A binder at this site has to cover a β-sheet face where aliphatic side chains and tyrosine rings lie among charged groups, burying the nonpolar surface while leaving the charges paired or in water. The target is a GNAT family acetyltransferase from Bacillales.

Target sequence: MEIYFSPEIINPESQILNVVDQNQKAVGYLAIIFTEKKAYVYGHLEDEGVREDFKDLITPYLQGIAKSKTNLELYSYIATGGKN

Starting minibinder, 93 residues: MSLEKVSMDELLKAVEEGKEEVYVYRDKEYPNFALVFQTVKDGLNIYIADKNGKKLVQFFITKEVLRRGRLSTSFLIGLGKMIIKDLEEEANQ

A model of the two together, with the target as the first chain:
């Protein structure tokens, strides 16, 4: 399944991104909050079936952030379903 | 008012009306920190505070982003809980 970022917020210290399919239908969300030493990465999937595609999308994005902001400790969690 | 029961529509209404309202979430498992949503004229200020009221982690959602209707309080609470858990673990070191 092809999925893409659709940004809501991009700031130096915070990002909130929708994750959408080819038809712009939401499949999940990604939030990243930066402090001096950490990046808190929180993901939410609408459906567990897209988890592997979601990971494939966000992994290179997070690796790029880690390269540009050296020595950040990434703390990540991905939730699926439940309350929204 | 409890943060867990407030909707994004209610937060947006307060922002549109220029009302400064404060909603607090406290988790008994993580007693040293609170998640706070504060409405202001230009949007929603979200922060985590320690027991002394010091703001440790803060971000802002503009009125324009709130109006898009794509965010939920449950998503933002989930994000806040994740950060609180990490901060609590550091405080116990």
């Amino acid at each position: 399944m092809e999925i893409y970022f659709s940004p809501e917020i991009i700031n130096p210290e915070s990002q909130i991104l929708n994750v959408v399919d080819q038809n712009q239908k939401a499949v999940g969300y990604l939030a990243i909050i930066f402090t001096e030493k950490k990046a808190y990465v929180y993901g939410h999937l609408e459906d567990e079936g897209v988890r592997e595609d979601f990971k494939d999308l966000i992994t290179p994005y997070l690796q790029g952030i880690a390269k540009s902001k050296t020595n950040l400790e990434l703390y990540s969690y991905i939730a699926t379903g439940g309350k929204n | 008012m409890s943060l867990e029961k407030v909707s994004m529509d209610e937060l947006l209404k307060a922002v549109e009306e220029g009302k400064e309202e404060v909603y607090v979430y406290r988790d008994k498992e993580y007693p040293n920190f609170a998640l706070v949503f504060q409405t202001v004229k230009d949007g929603l200020n979200i922060y985590i505070a320690d027991k002394n009221g010091k703001k440790l982690v803060q971000f802002f959602i503009t009125k324009e982003v709130l109006r898009r209707g794509r965010l939920s309080t449950s998503f933002l609470i989930g994000l806040g809980k994740m950060i609180i858990k990490d901060l609590e673990e550091e405080a116990n070191q």

All structures here are modelled, and each effect on binding is a computational judgement of the interface, not a measurement.

At the outset, binder helix 3 lays F75, L79, M82 and I83 across the sheet, while its D86 and E90 form salt bridges with target K38. Strand 4, helix 2 and the following loop cover the neighboring surface, including target E8 and I9. Each mutant is made from and compared with the current lead, initially this design.

## Mutant 1: F75->L

F75->L, in helix 3, is predicted to be damaging. The phenylalanine lies against target Y29, A31, Y42 and H44, whereas leucine reaches only Y29 and Y42. A smaller, branched side chain probably covers this patch less well than a flat ring.

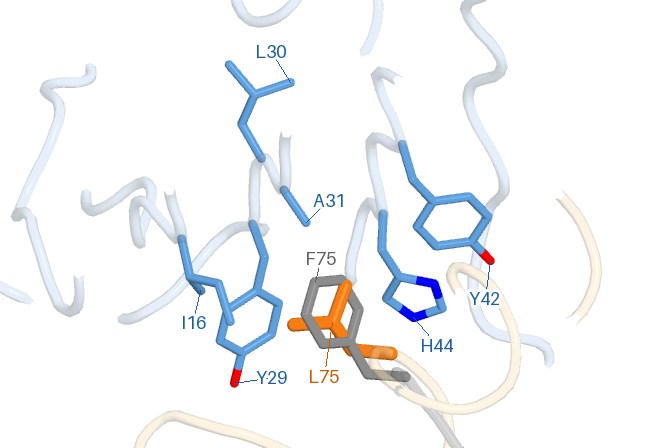
F75->L, with the old side chain in gray, the new one in orange and target residues, including Y29, A31, Y42 and H44, in blue. Each close-up shows one of several predicted models, with close polar atoms joined by dashes; the text goes by what most predictions agree on, which may be fewer bonds.

## Mutant 2: E4->K/F75->L/D86->E

The E4->K/F75->L/D86->E mutant is predicted to bind more weakly. Binder L75 retains only target Y29. Farther along helix 3, the longer E86 keeps its charge but loses the salt bridge to target K38 and the hydrogen bond to Y40. Loop position 4 has no lasting contact either way. The separate cost of D86->E is unresolved.

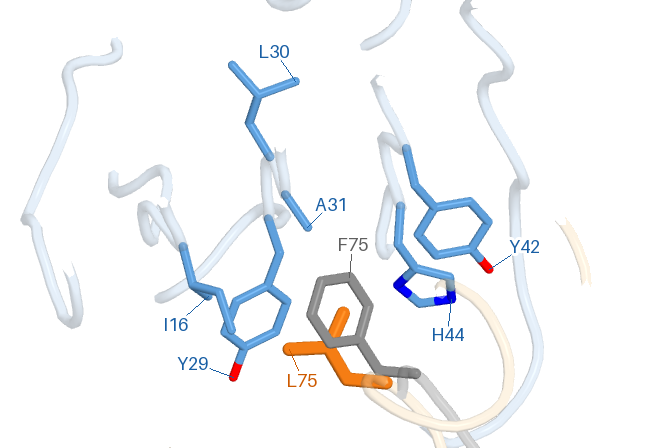
F75->L within mutant 2, near target Y29, A31, Y42 and H44.

## Mutant 3: S72->T

S72->T, in the loop before helix 3, is predicted to be advantageous, and this mutant becomes the current lead. Serine grazes target N84, threonine has no steady partner, and binder R70 loses its salt bridge to target E8. These contacts do not explain the gain.

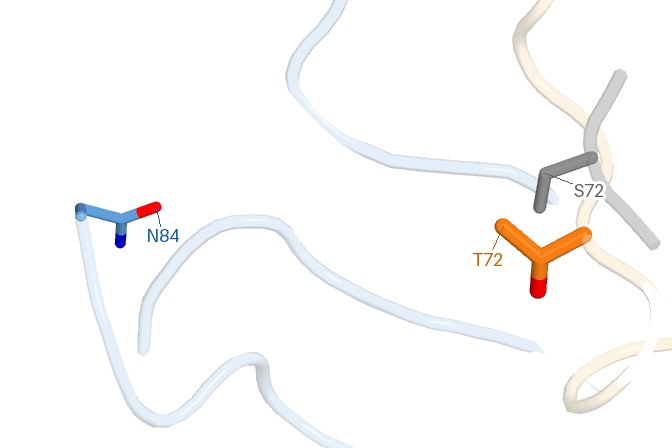
S72->T beside target N84.

## Mutant 4: V65->H

With V65->H in helix 2, the design is predicted to bind more weakly. Histidine keeps valine's contacts with target E8 and I9 and adds a hydrogen bond to the E8 backbone, but binder I61 loses target I16. The larger, polar ring may disturb nearby packing by more than the bond repays.

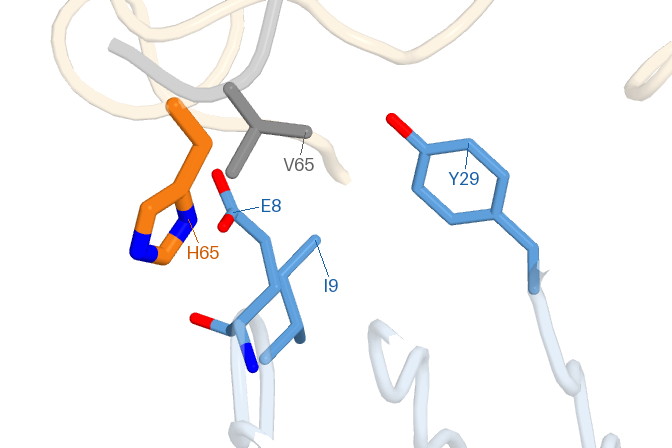
V65->H with target E8, I9 and Y29.

## Mutant 5: I46->V

The I46->V mutant is predicted to bind more tightly, so V46 joins T72 in the current lead. Neither side chain at this strand 3 position makes sustained contact with the target. Any benefit from removing a methyl group is presumably indirect, perhaps through the binder's own packing.

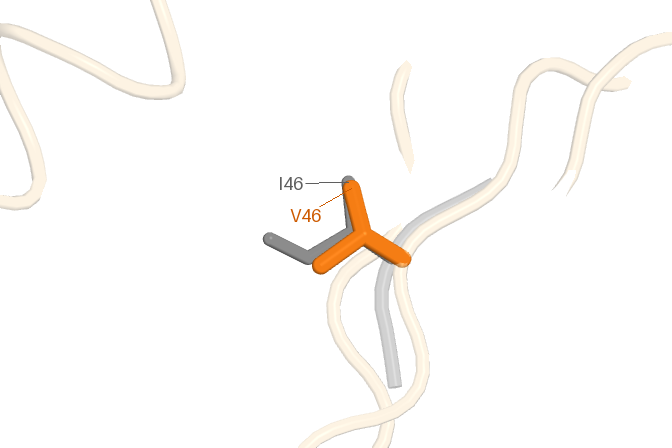
I46->V, with no target residue near enough to draw.

## Mutant 6: F59->Y

F59->Y, on strand 4, is predicted to be tolerated, leaving the current lead unchanged. Phenylalanine meets target S14 and I33, while tyrosine here keeps only I33. The shared ring seems to supply the useful packing, with no evident gain from the hydroxyl.

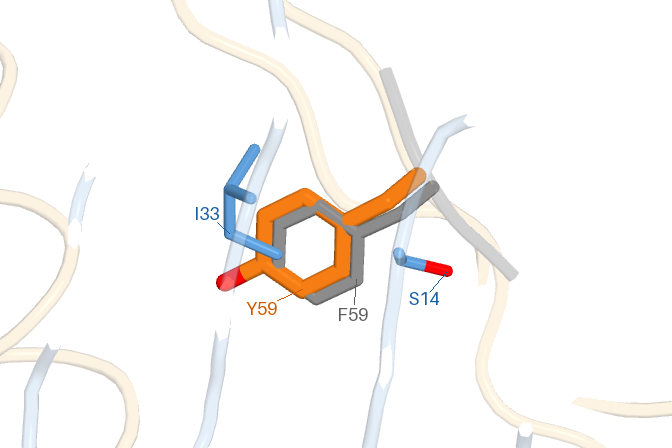
F59->Y beside target S14 and I33.

## Mutant 7: A14->E/F59->Y/T62->P

Together, A14->E/F59->Y/T62->P are predicted to be neutral and are not adopted. On strand 4, proline rests against target I9, which threonine only brushed, and Y59 preserves contact with target S14 and I33. Position 14 in helix 1 stays out of the interface. Closer packing at I9 brings no net benefit in this combination.

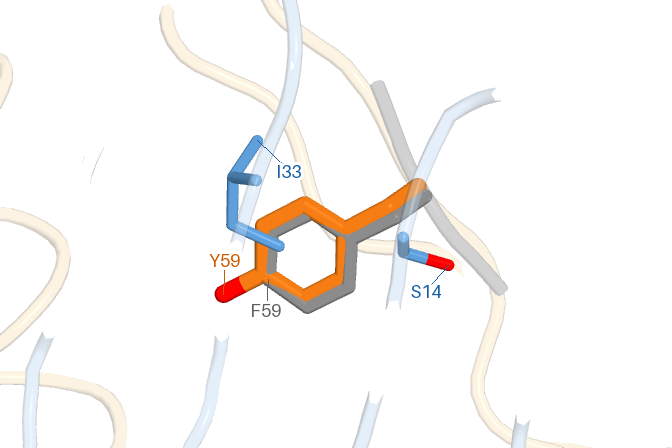
F59->Y within mutant 7, with target S14 and I33.

## Mutant 8: A14->E

Alone, A14->E is predicted to be tolerated, with no gain to carry forward. Neither alanine nor glutamate engages the target, so the added charge probably lies too far away to matter.

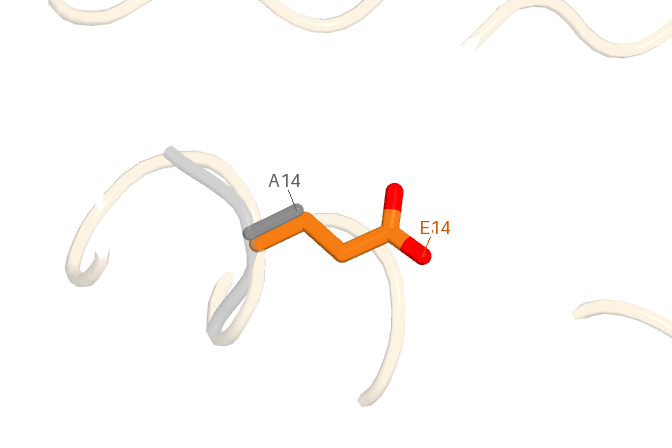
A14->E, with no target residue within drawing range.

## Mutant 9: F75->Y

F75->Y is predicted to be severely damaging. In the current lead, the ring spans target Y29, L30, A31, Y42 and G43; tyrosine touches only Y29 and H44. Other contacts shift too: binder R70 trades its hydrogen bond to target N18 for a salt bridge with E8, binder I61 moves from target I16 to I9, and binder M82 loses target S76. The hydroxyl may be hard to fit or bury, displacing the ring.

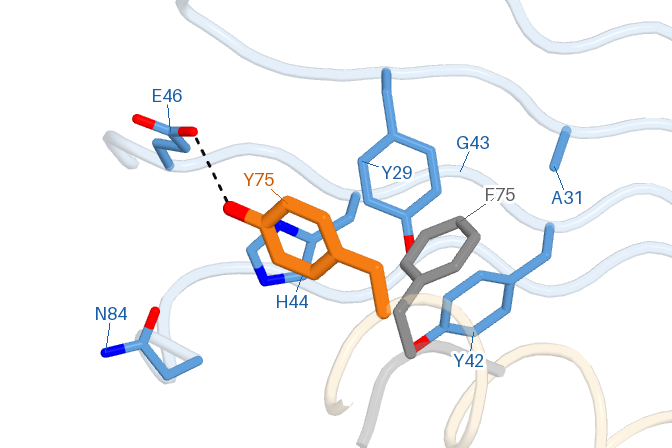
F75->Y among target Y29, A31, Y42, G43 and H44.

## Mutant 10: F60->I

F60->I is predicted to make little difference, and the current lead keeps phenylalanine. Either residue at this strand 4 position only skims target I9, suggesting that the ring contributes little to the interface.

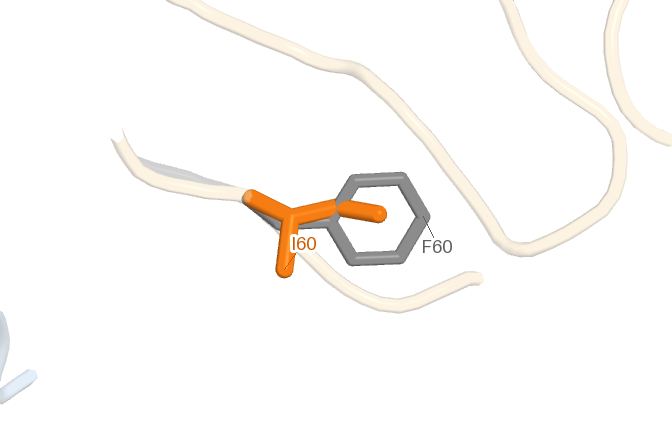
F60->I, with no target residue close enough to show.

## Mutant 11: Q58->K/F59->Y/T62->P

The strand 4 combination Q58->K/F59->Y/T62->P is predicted to be advantageous, and all three changes enter the current lead. Y59 retains target S14 and I33, and P62 again settles against target I9. Lysine, like glutamine, makes only glancing contact with target E13. Comparison with mutant 7 suggests a role for K58, perhaps through attraction to that glutamate, but no salt bridge appears and the change is not isolated.

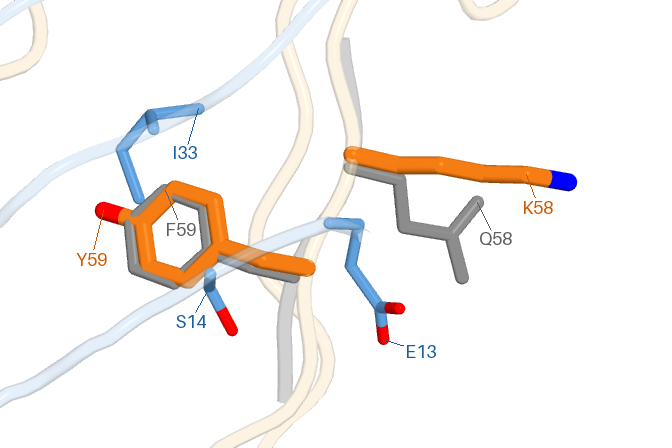
Q58->K/F59->Y near target E13, S14 and I33.

## Mutant 12: F75->V

The F75->V mutant is predicted to bind far more weakly. Valine holds target Y42 and H44 but gives up Y29, L30, A31 and G43. Binder R70 also loses its hydrogen bond to target N18, and binder M82 parts from target Y42. Valine is probably too short for this patch, and its β-branching is poorly suited to a helix.

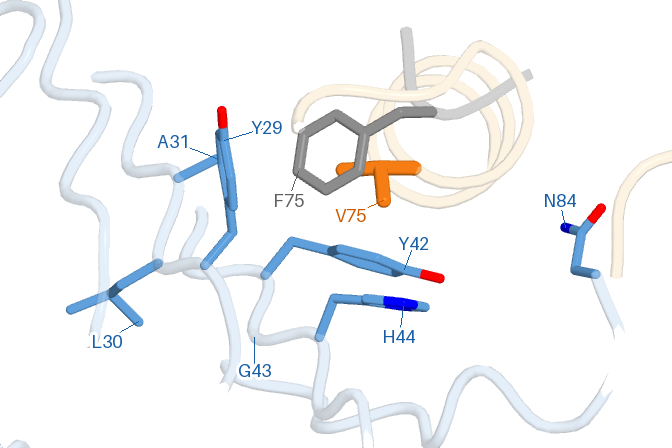
F75->V with target Y29, L30, A31, Y42, G43 and H44.

## Mutant 13: I83->Y

I83->Y, in helix 3, is predicted to be highly damaging. Isoleucine fits against target I33 and Y40. The mutant cannot be placed reliably on the target, so its contacts are unknown, though crowding by the bulky ring is a plausible cause.

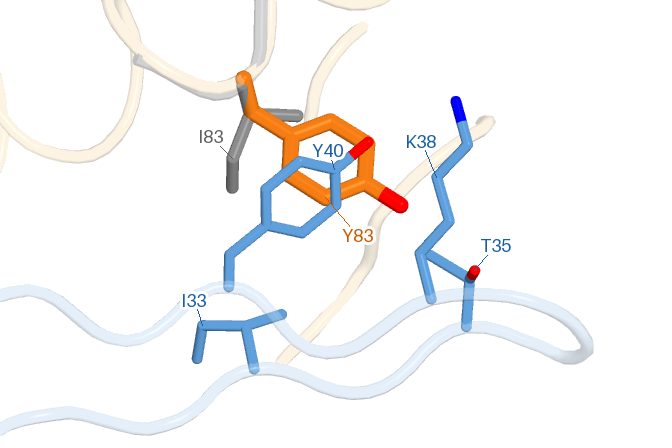
I83->Y laid onto the earlier design's pose, near target I33, T35, K38 and Y40.

## Mutant 14: L79->Y

One helical turn away, L79->Y is also predicted to be strongly damaging. Leucine lies against target I33 and Y42, while the tyrosine mutant yields no dependable binding arrangement. A long, rigid side chain here may keep helix 3 from seating on the sheet.

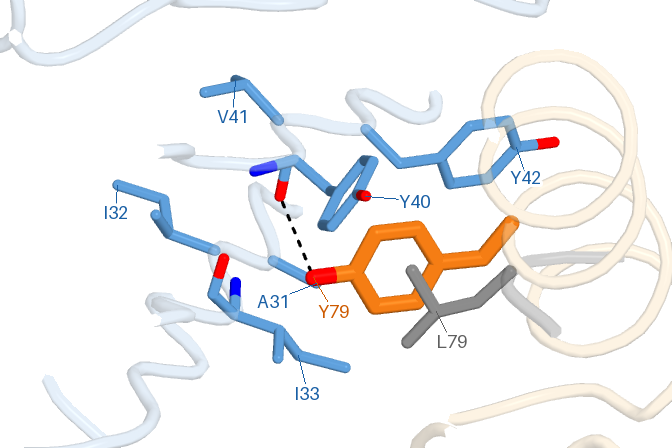
L79->Y near target A31, I33, Y40 and Y42.

## Mutant 15: L71->I/T72->S/G78->A

With L71->I/T72->S/G78->A, the design is predicted to bind much more weakly. Loop residue 71 switches from target Y29 to I16, and the restored S72 gains hydrogen bonds to the backbone of target K83 and N84. In helix 3, A78 presses on target Y42, which glycine scarcely reached. Meanwhile, binder R70 loses target N18 and Y29, and binder F75 loses target L30. The new contacts seem to displace more useful ones, though this mutant cannot apportion blame.

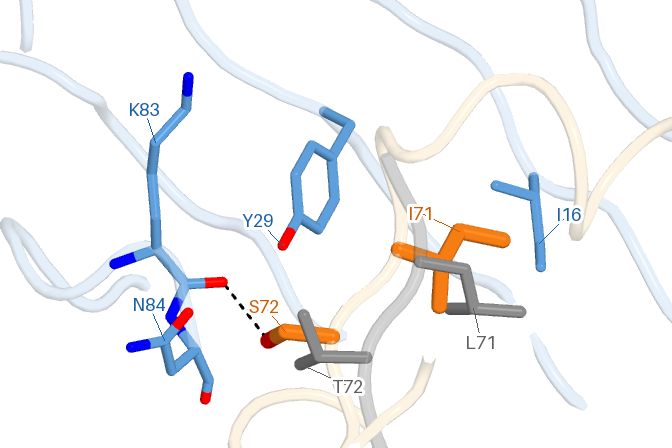
L71->I/T72->S with target I16, Y29, K83 and N84.

## Mutant 16: G78->A

By itself, G78->A is predicted to be damaging. The added methyl group makes fuller contact with target Y42, but binder F75 loses target L30 and G43. Glycine probably lets the helix approach closely enough to seat that ring. The larger penalty in mutant 15 suggests that its loop changes add a cost of their own.

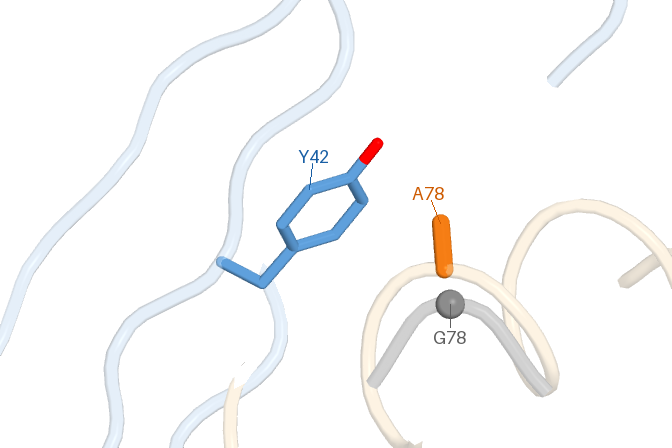
G78->A beside target Y42.

## The final design

The best design is mutant 11, carrying I46->V/Q58->K/F59->Y/T62->P/S72->T. It is predicted to bind far more tightly than the start, with a confidently modelled interface.

Final sequence: MSLEKVSMDELLKAVEEGKEEVYVYRDKEYPNFALVFQTVKDGLNVYIADKNGKKLVKYFIPKEVLRRGRLTTSFLIGLGKMIIKDLEEEANQ

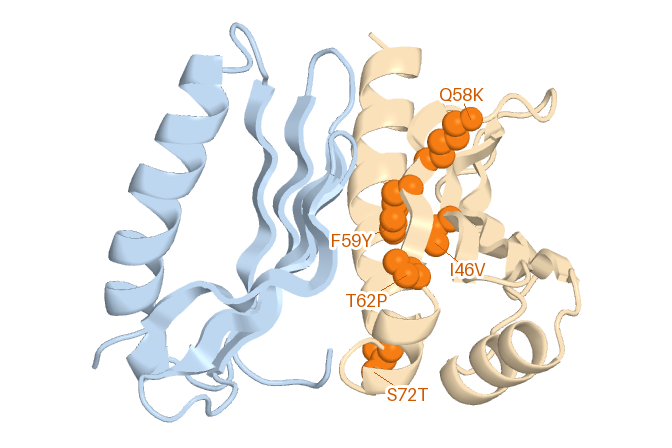
The final complex, with the target pale blue, the binder pale orange and side chains that differ from the start as orange spheres.

## What this target wants

The predictions favor a closely seated helix 3 with a nonpolar face. Binder position 75 prefers phenylalanine, spread over target Y29 to A31 and Y42 to H44, with glycine nearby at 78. Aliphatic L79 and I83 suit the surface around target I33. Binder M82, never varied, covers target Y40 to Y42 and Y75 to Y77. Binder D86 and E90 supply acids for target K38, although E90 also lies near the like-charged target E73.

Beside the helix, the favored design sets binder R70 and L71 against target Y29, pairs binder R68 with target E8, and covers target I9 with binder P62 and V65. Position 59 accepts phenylalanine or tyrosine. K58, Y59 and P62 are favored as a set, and V46 and T72 help for reasons the contacts leave open.

The predictions argue against leucine, valine or tyrosine at binder position 75, tyrosine at 79 or 83, alanine at 78 and histidine at 65. An added contact or hydrogen bond appears to be a poor trade when it unseats the surrounding packing.